# A minibinder against the sheet and C-terminal helix of a KGK family protein

The binder covered a two-part surface on a KGK family protein from Nostocales: a largely hydrophobic patch of β-strands edged by serine-bearing loops, and a helix near the target's C-terminus. In the 63-residue starting design, the first helix lay across both parts, while the following loop and second helix met the beginning of the target helix.

Target: MNKIFQPLECDSDVLLFNNTTYLVSQFKELIRSDFANKFHNHINSNYLVSIPEALFKIEDIIWKFDGQGINCRILRVSSTGWKPGKLRIRISTEIIPPPPSNPRVGTQIQYKIGLEFCPDEPDEPAEPESPLDDIRKMMQAT

Starting binder: SDKELLYTYIAFKADYLYKNKRGQLSKKQIKEIIKQLKIAKKESKNPKLKVFIQQVIDFFEAL

Predicted complex (target, then binder):
């Protein structure tokens, strides 16, 4: 495995796709909304496995997305300059059945969206002259 | 809008610099950061972001 995808843990990092920019938090919400709209009812109806002897409940689903990720550029709060690479998503679904004391609550389904990034080039120590270069470049690009 | 994304990034970048790099910043760099934060605060239309930006300005002005 020559690619190392690392999690993006800062919601204020910026992603660039062609001419469209997103905060990591905004991109996560787009993914969550699209995924939930497509899968919520199916999961809500299909989280139990039953045989005559037992009933088994799914409590968590890890959704693995095939592929090498998609091209994007990232601007991280913790570093300087745009970095090209591949973006990959991870989705985990937690299924919380209604409590026996209040079955009218219904099943709760929570979606956790994670983003992972793999740079196209290995990071090289290139110290910028000013920690504000990112800010200046973003001001000029708009 | 793209401008509001820029203001959000500036705010969180400045917060990062204060928390992690403030001992490495010159007085000139600190003044420039405060200047950019004040511009972002003035131009942003997001009240919660304006409050956060002012908190970061206060942190830098105390240095």
């Amino acid at each position: 495995m020559n690619k190392i995808f690392q999690p993006l843990e800062c919601d204020s990092d910026v992603l660039l796709f062609n001419n469209t920019t997103y905060l990591v938090s905004q991109f996560k919400e787009l993914i969550r909304s699209d995924f939930a709209n497509k899968f919520h009812n199916h999961i809500n109806s299909n989280y139990l496995v039953s045989i005559p002897e037992a009933l088994f409940k799914i409590e968590d689903i890890i959704w693995k997305f095939d592929g090498q990720g998609i091209n994007c550029r990232i601007l991280r709060v913790s570093s300087t300059g745009w970095k090209p690479g591949k973006l990959r998503i991870r989705i985990s679904t937690e299924i919380i059945p209604p409590p026996p004391s209040n079955p009218r609550v219904g099943t709760q389904i929570q979606y956790k969206i994670g983003l992972e990034f793999c740079p196209d080039e290995p990071d090289e120590p290139a110290e910028p002259e000013s920690p504000l270069d990112d800010i200046r470049k973003m001001m000029q690009a708009t | 809008s793209d401008k509001e994304l820029l203001y959000t990034y500036i705010a969180f970048k400045a917060d990062y610099l204060y928390k992690n790099k403030r001992g490495q910043l010159s007085k000139k760099q600190i003044k420039e950061i405060i200047k950019q934060l004040k511009i972002a605060k003035k131009e942003s239309k997001n009240p919660k972001l304006k409050v956060f930006i002012q908190q970061v300005i206060d942190f830098f002005e105390a240095l």

The structures and effects on binding all came from prediction, so they are presumably sensible estimates, but none was measured. Each variant was made from the incumbent, the best design up to that point.

## The loop edge and the target helix

The first swap, Y16->F, removed the hydroxyl from a binder ring that rested against target V77 and S78. After it, the binder was expected to bind about as before, and tyrosine stayed. Phenylalanine kept the same neighbours, suggesting that the ring sufficed at this stage.

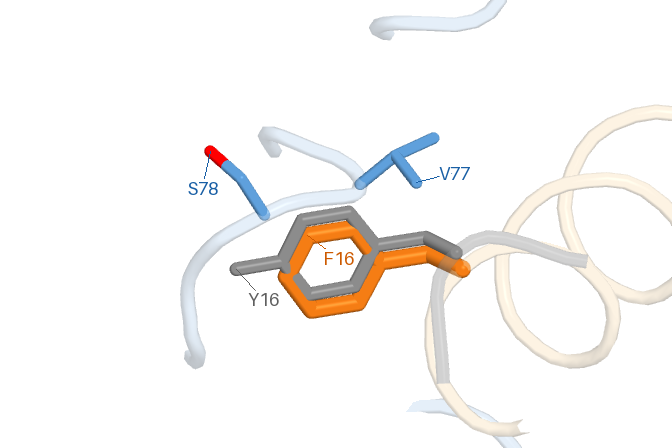
Y16->F beside target V77 and S78, with the old side chain gray, the new one orange and target residues blue. These views use one predicted model apiece and draw its polar contacts as dashes; only those that persist from model to model count as bonds in the text.

Q36->Y changed a residue on the binder's second helix that only grazed target I135 and M139. Where this swap was made, predicted affinity slipped. The variant could not be placed reliably on the target, so no contacts explained the loss.

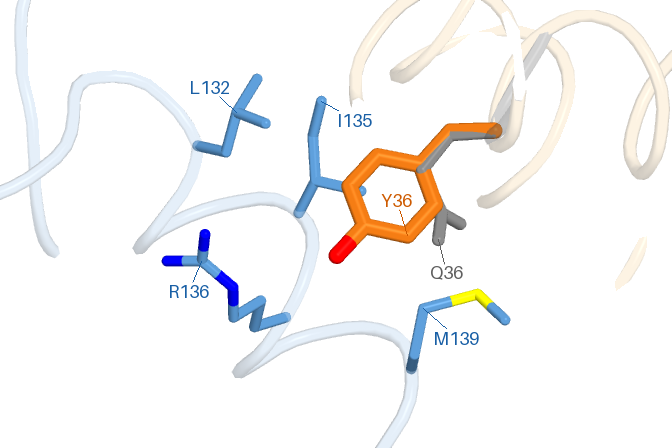
Q36->Y laid onto the earlier pose, near target I135, R136 and M139.

L6->I reshaped a side chain on the first helix that lay against target M138 and M139. Versus the incumbent, the variant was predicted to bind far better, and it took over. Isoleucine also reached target A141 and T142, while binder Y7 picked up M139 and T142, and binder I10 gained M138. Branching nearer the backbone probably seated the helices together more snugly, outweighing a hydrogen bond and a salt bridge lost at target D134.

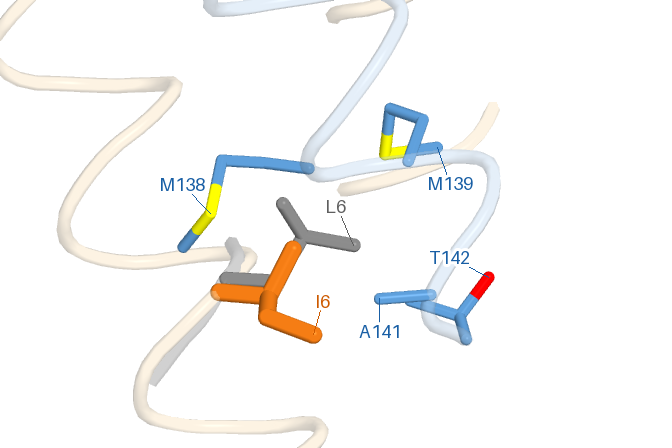
L6->I among target M138, M139, A141 and T142.

The next variant combined K13->Y with Q36->G. Binder K13 hydrogen-bonded to the backbone of target V77 and S79, and both old residues touched target I135. As far as modelled binding went, the pair was severely detrimental, leaving no dependable pose. Losing lysine's hydrogen bonds or loosening a helix with glycine could each have contributed.

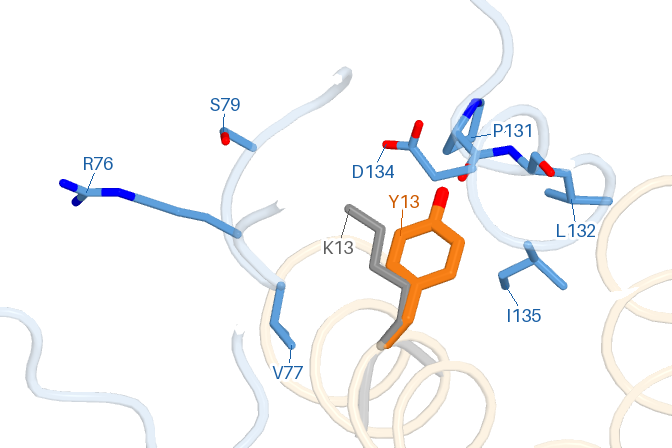
K13->Y laid onto the earlier pose, near target V77, S79, D134 and I135.

I6->L and Q36->F came together, restoring leucine beside the end of the target helix and replacing the glutamine against target I135. After these swaps, the binder was predicted to bind far more loosely, and its placement was uncertain. Giving up isoleucine plausibly cost something, but phenylalanine's share could not be separated.

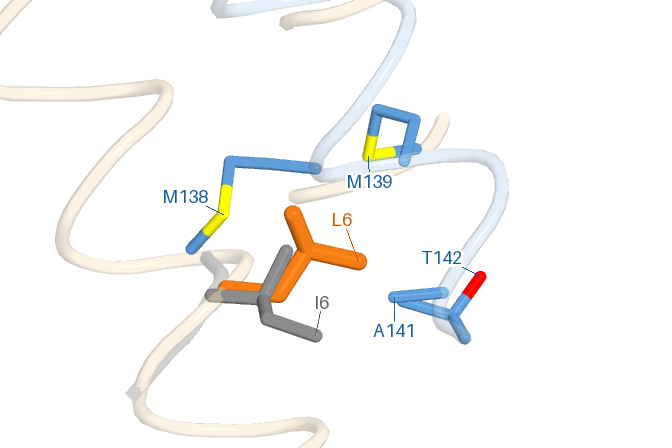
I6->L laid onto the earlier pose, near target M138, M139, A141 and T142.

Q36->Y was then made alone in the I6 incumbent, whose glutamine leaned on target I135. With tyrosine there, computed affinity dropped steeply. Again no trustworthy pose emerged to show why.

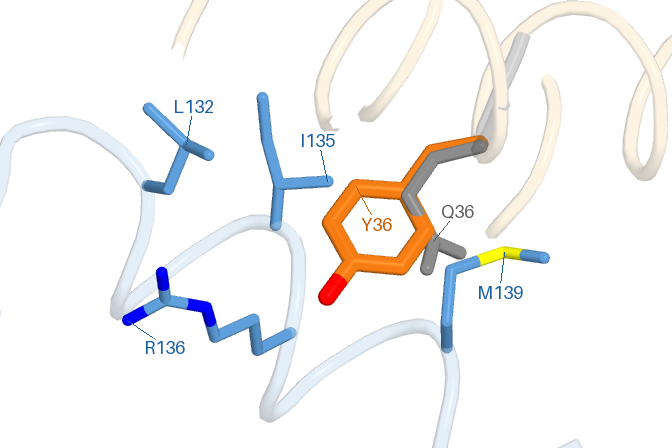
Q36->Y laid onto the earlier pose, with target L132, I135, R136 and M139.

## The central patch and its flanks

Y9->F and F12->H altered the middle of the first helix. Binder Y9 sat among target V14, L75, V77, D134 and M138, and binder F12 touched target S12. Versus the incumbent, the variant was predicted to bind better, and both swaps were kept. F9 held the same neighbours, H12 added a hydrogen bond to S12, and binder K13 regained its salt bridge to D134. Shedding a hydroxyl in a greasy site and offering serine a polar partner both made chemical sense, though neither was tested alone.

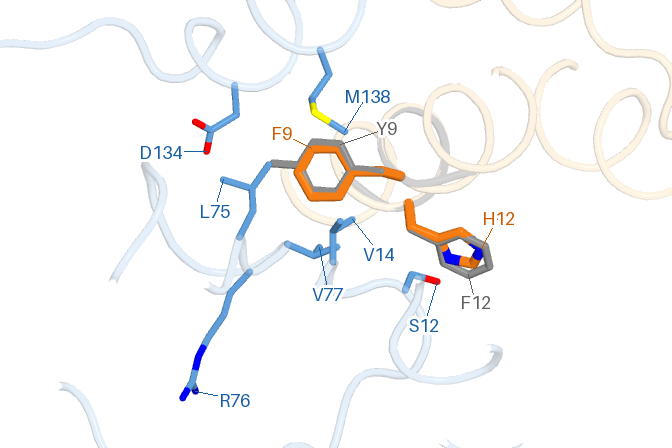
Y9->F and F12->H with target S12, V14, L75, V77, D134 and M138.

K3->H and L17->F changed a lysine that brushed target T142 and a leucine against target P131. For predicted binding, the combination was strongly detrimental. Both new rings contacted those same partners, but binder Y16 lost a hydrogen bond to the backbone of target S78, and binder E32 lost its salt bridge to target R136. One or both rings may have nudged the binder out of register.

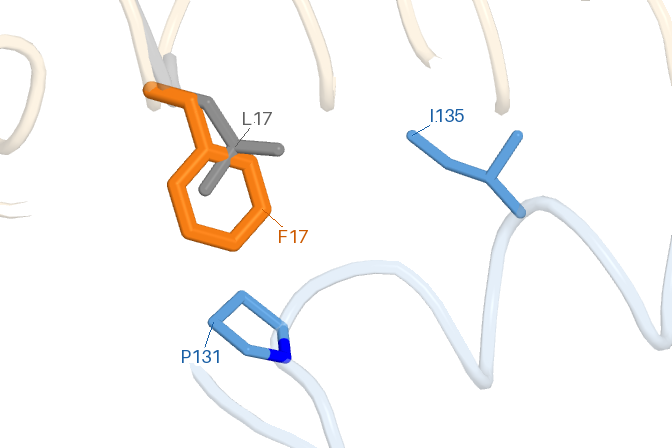
L17->F beside target P131 and I135.

Q36->Y came up again, now alongside binder F9 and H12, with the glutamine still against target I135. After the swap, the binder was predicted to bind more tightly, and this variant became the incumbent. Tyrosine spread across target I135, R136 and M139, although binder I6 and Y7 let go of M139. Since the same swap had fared badly twice, its value apparently depended on the changes at 9 and 12, which perhaps steadied the pose enough to accommodate the ring.

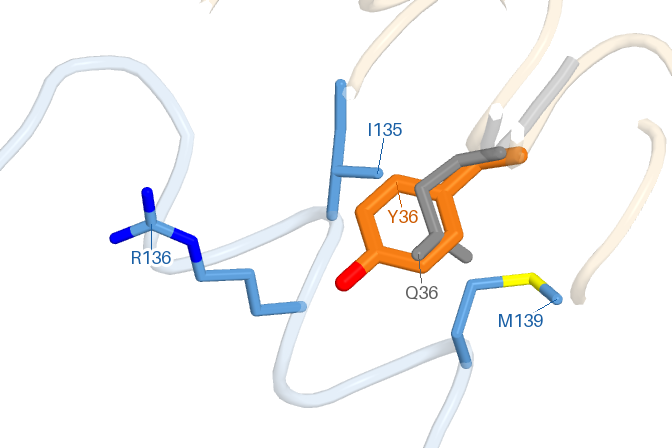
Q36->Y against target I135, R136 and M139.

## The rim of the interface

T8->F enlarged a binder residue that rested on target L23. With this swap, modelled affinity slipped. The ring kept L23 and also reached target S12, so the added contact did not pay, possibly because it crowded a polar edge.

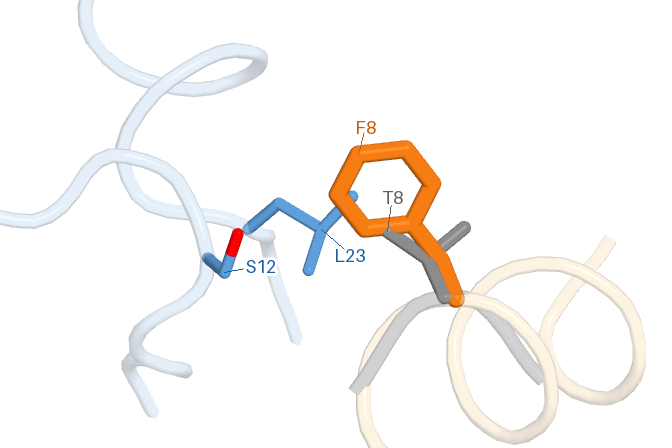
T8->F beside target S12 and L23.

L25->A trimmed the binder loop residue that covered target P131. Compared with the incumbent, the variant was expected to bind worse. Alanine made no lasting contact with the target, presumably being too short to reach the proline ring.

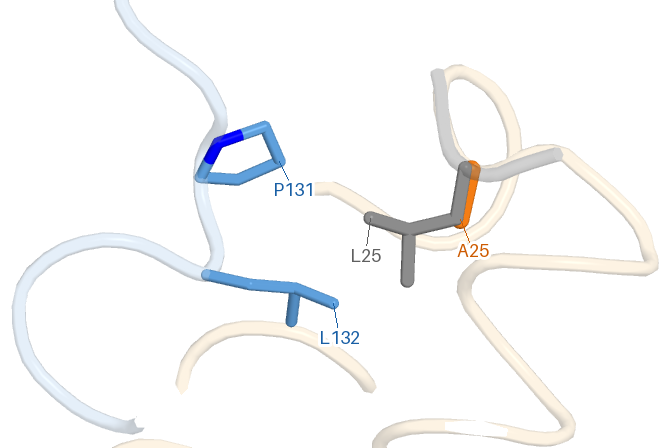
L25->A near target P131 and L132.

Y16->L replaced the tyrosine that lay against target V77 and S78 and by now hydrogen-bonded to the S78 backbone. In terms of computed binding, the swap was detrimental. Leucine touched both residues but could not make that bond. Because phenylalanine had been tolerated before the bond appeared, the cost might have come from losing the hydroxyl, the flat ring or both.

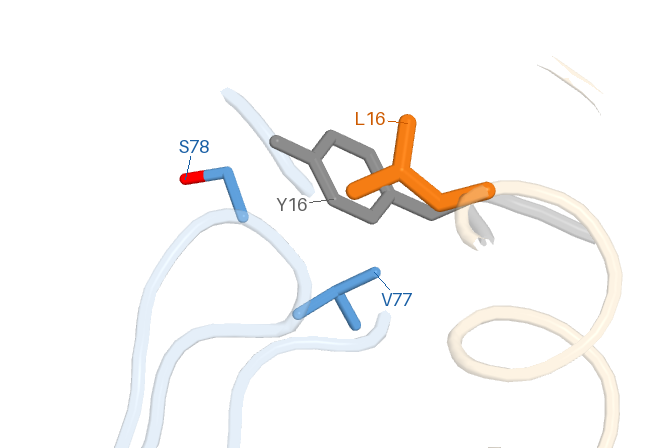
Y16->L beside target V77 and S78.

## Along the helices and the sheet

I10->V shortened a binder side chain facing target I135, M138 and M139. After this swap, predicted binding was tighter, and valine was carried forward. It gave up M138, but binder I6 and Y7 recovered their contact with M139. Removing a little bulk may have let these neighbours settle around the methionine alongside binder Y36.

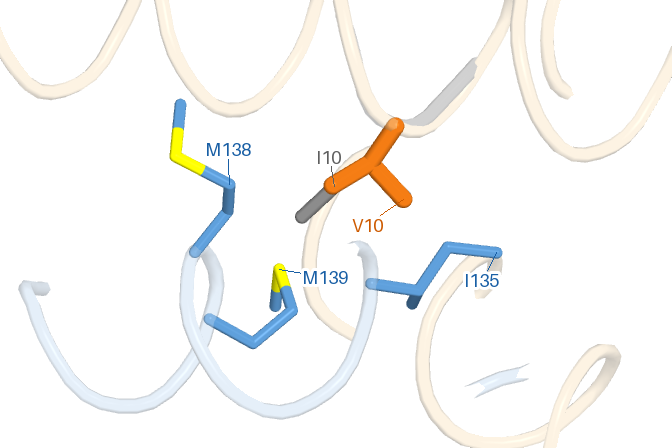
I10->V facing target I135, M138 and M139.

T8->V was paired with E32->M. The threonine touched target L23, while the glutamate lay against target L132 and formed a salt bridge with R136. Where both swaps were made, predicted affinity fell sharply. The L23 and L132 contacts survived, but the salt bridge vanished and binder Y7 left target T142. The lost charge pair was a plausible cause, though valine could also have contributed.

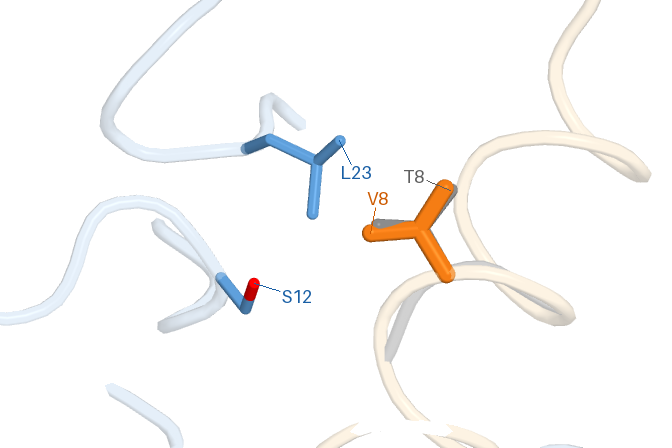
T8->V beside target S12 and L23.

F9->R and Y36->E replaced the binder ring nestled among target V14, L75, V77, D134 and M138 and the one spanning target I135, R136 and M139. As far as predicted binding went, this was highly detrimental, and no convincing pose remained. Burying arginine in a mostly nonpolar site was probably costly, as stripping the ring from the target helix may have been.

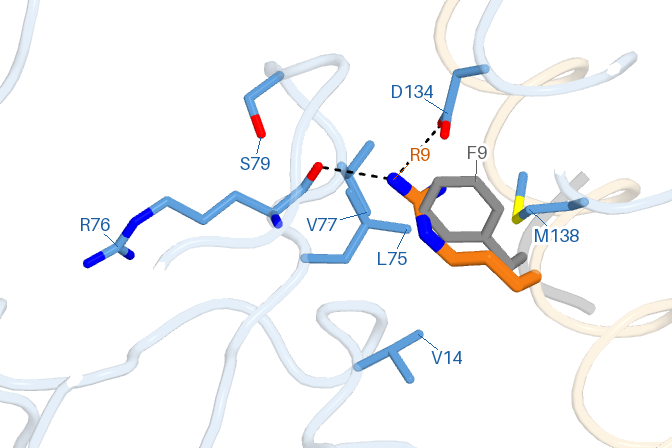
F9->R laid onto the earlier pose, among target V14, L75, V77, D134 and M138.

K13->Q neutralised the lysine that bridged to target D134 and hydrogen-bonded to the backbone of V77 and S79. Versus the incumbent, the variant was modelled as binding worse. Glutamine kept the backbone bonds but lost the salt bridge, suggesting that the charge itself mattered.

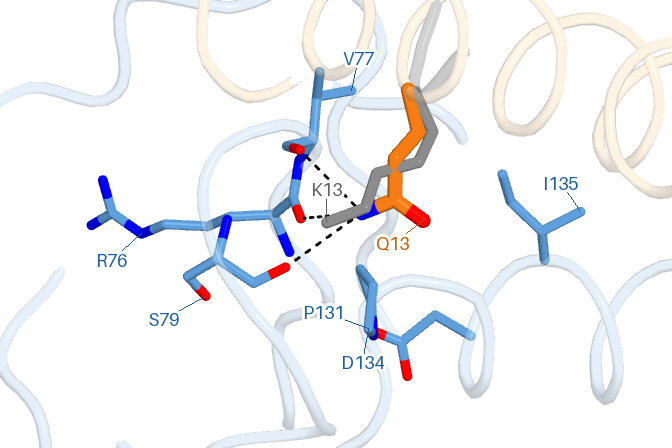
K13->Q with target V77, S79, D134 and I135.

D2->H changed a residue near the binder's N-terminus that only skimmed target T21. With histidine there, predicted affinity was roughly preserved, and the incumbent stood. A hydrogen bond to T21 formed, but was perhaps too exposed to add much.

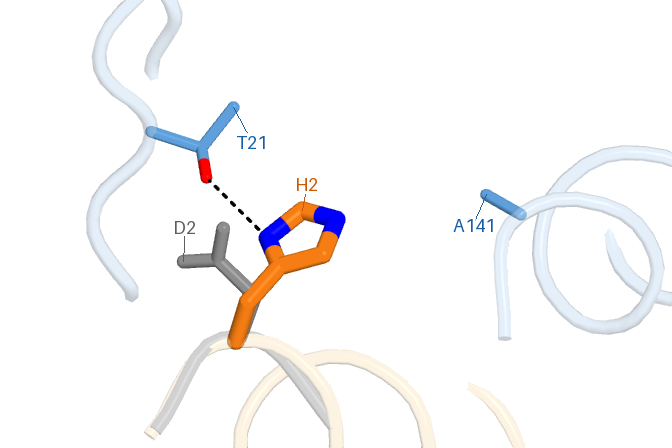
D2->H near target T21 and A141.

## What this surface wants from a binder

The best design carried L6->I, Y9->F, I10->V, F12->H and Q36->Y. Its interface was modelled with confidence, and it was predicted to bind far better than the start.

Final binder: SDKELIYTFVAHKADYLYKNKRGQLSKKQIKEIIKYLKIAKKESKNPKLKVFIQQVIDFFEAL

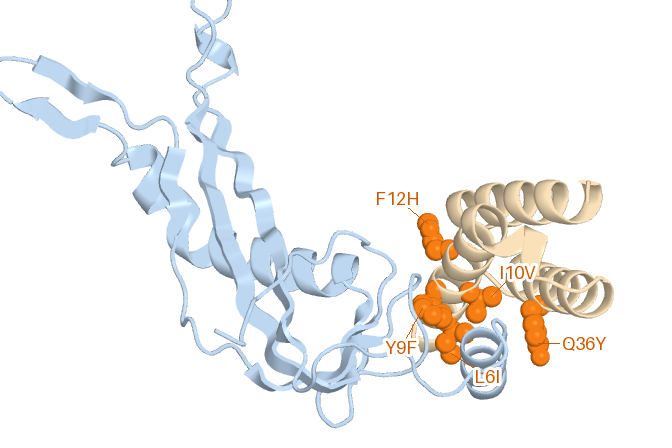
The final complex, with the target pale blue, the binder pale orange and side chains that differ from the start as orange spheres.

The predictions favored a closely fitted hydrophobic face on the binder's first helix: L5 and F9 on the target strands, with β-branched I6 and compact V10 against the target helix. Tyrosine at binder position 36 extended that coverage, but helped only once F9 and H12 were present.

Around this core, they favored binder K13 paired with target D134, binder Y16 against the target's S78 loop, and a leucine at binder position 25 to reach target P131. Binder H12 at target S12 and binder E32 at target R136 also looked useful, though the evidence came only from paired swaps.

The predictions argued against a bulky ring at binder position 8, a truncated side chain at 25 and loss of the charge at 13. Paired swaps also cautioned against charges at 9 and 36 and against rings at 3 and 17. On this surface, fit and well-placed polar partners seemed to count for more than extra contact at the edges.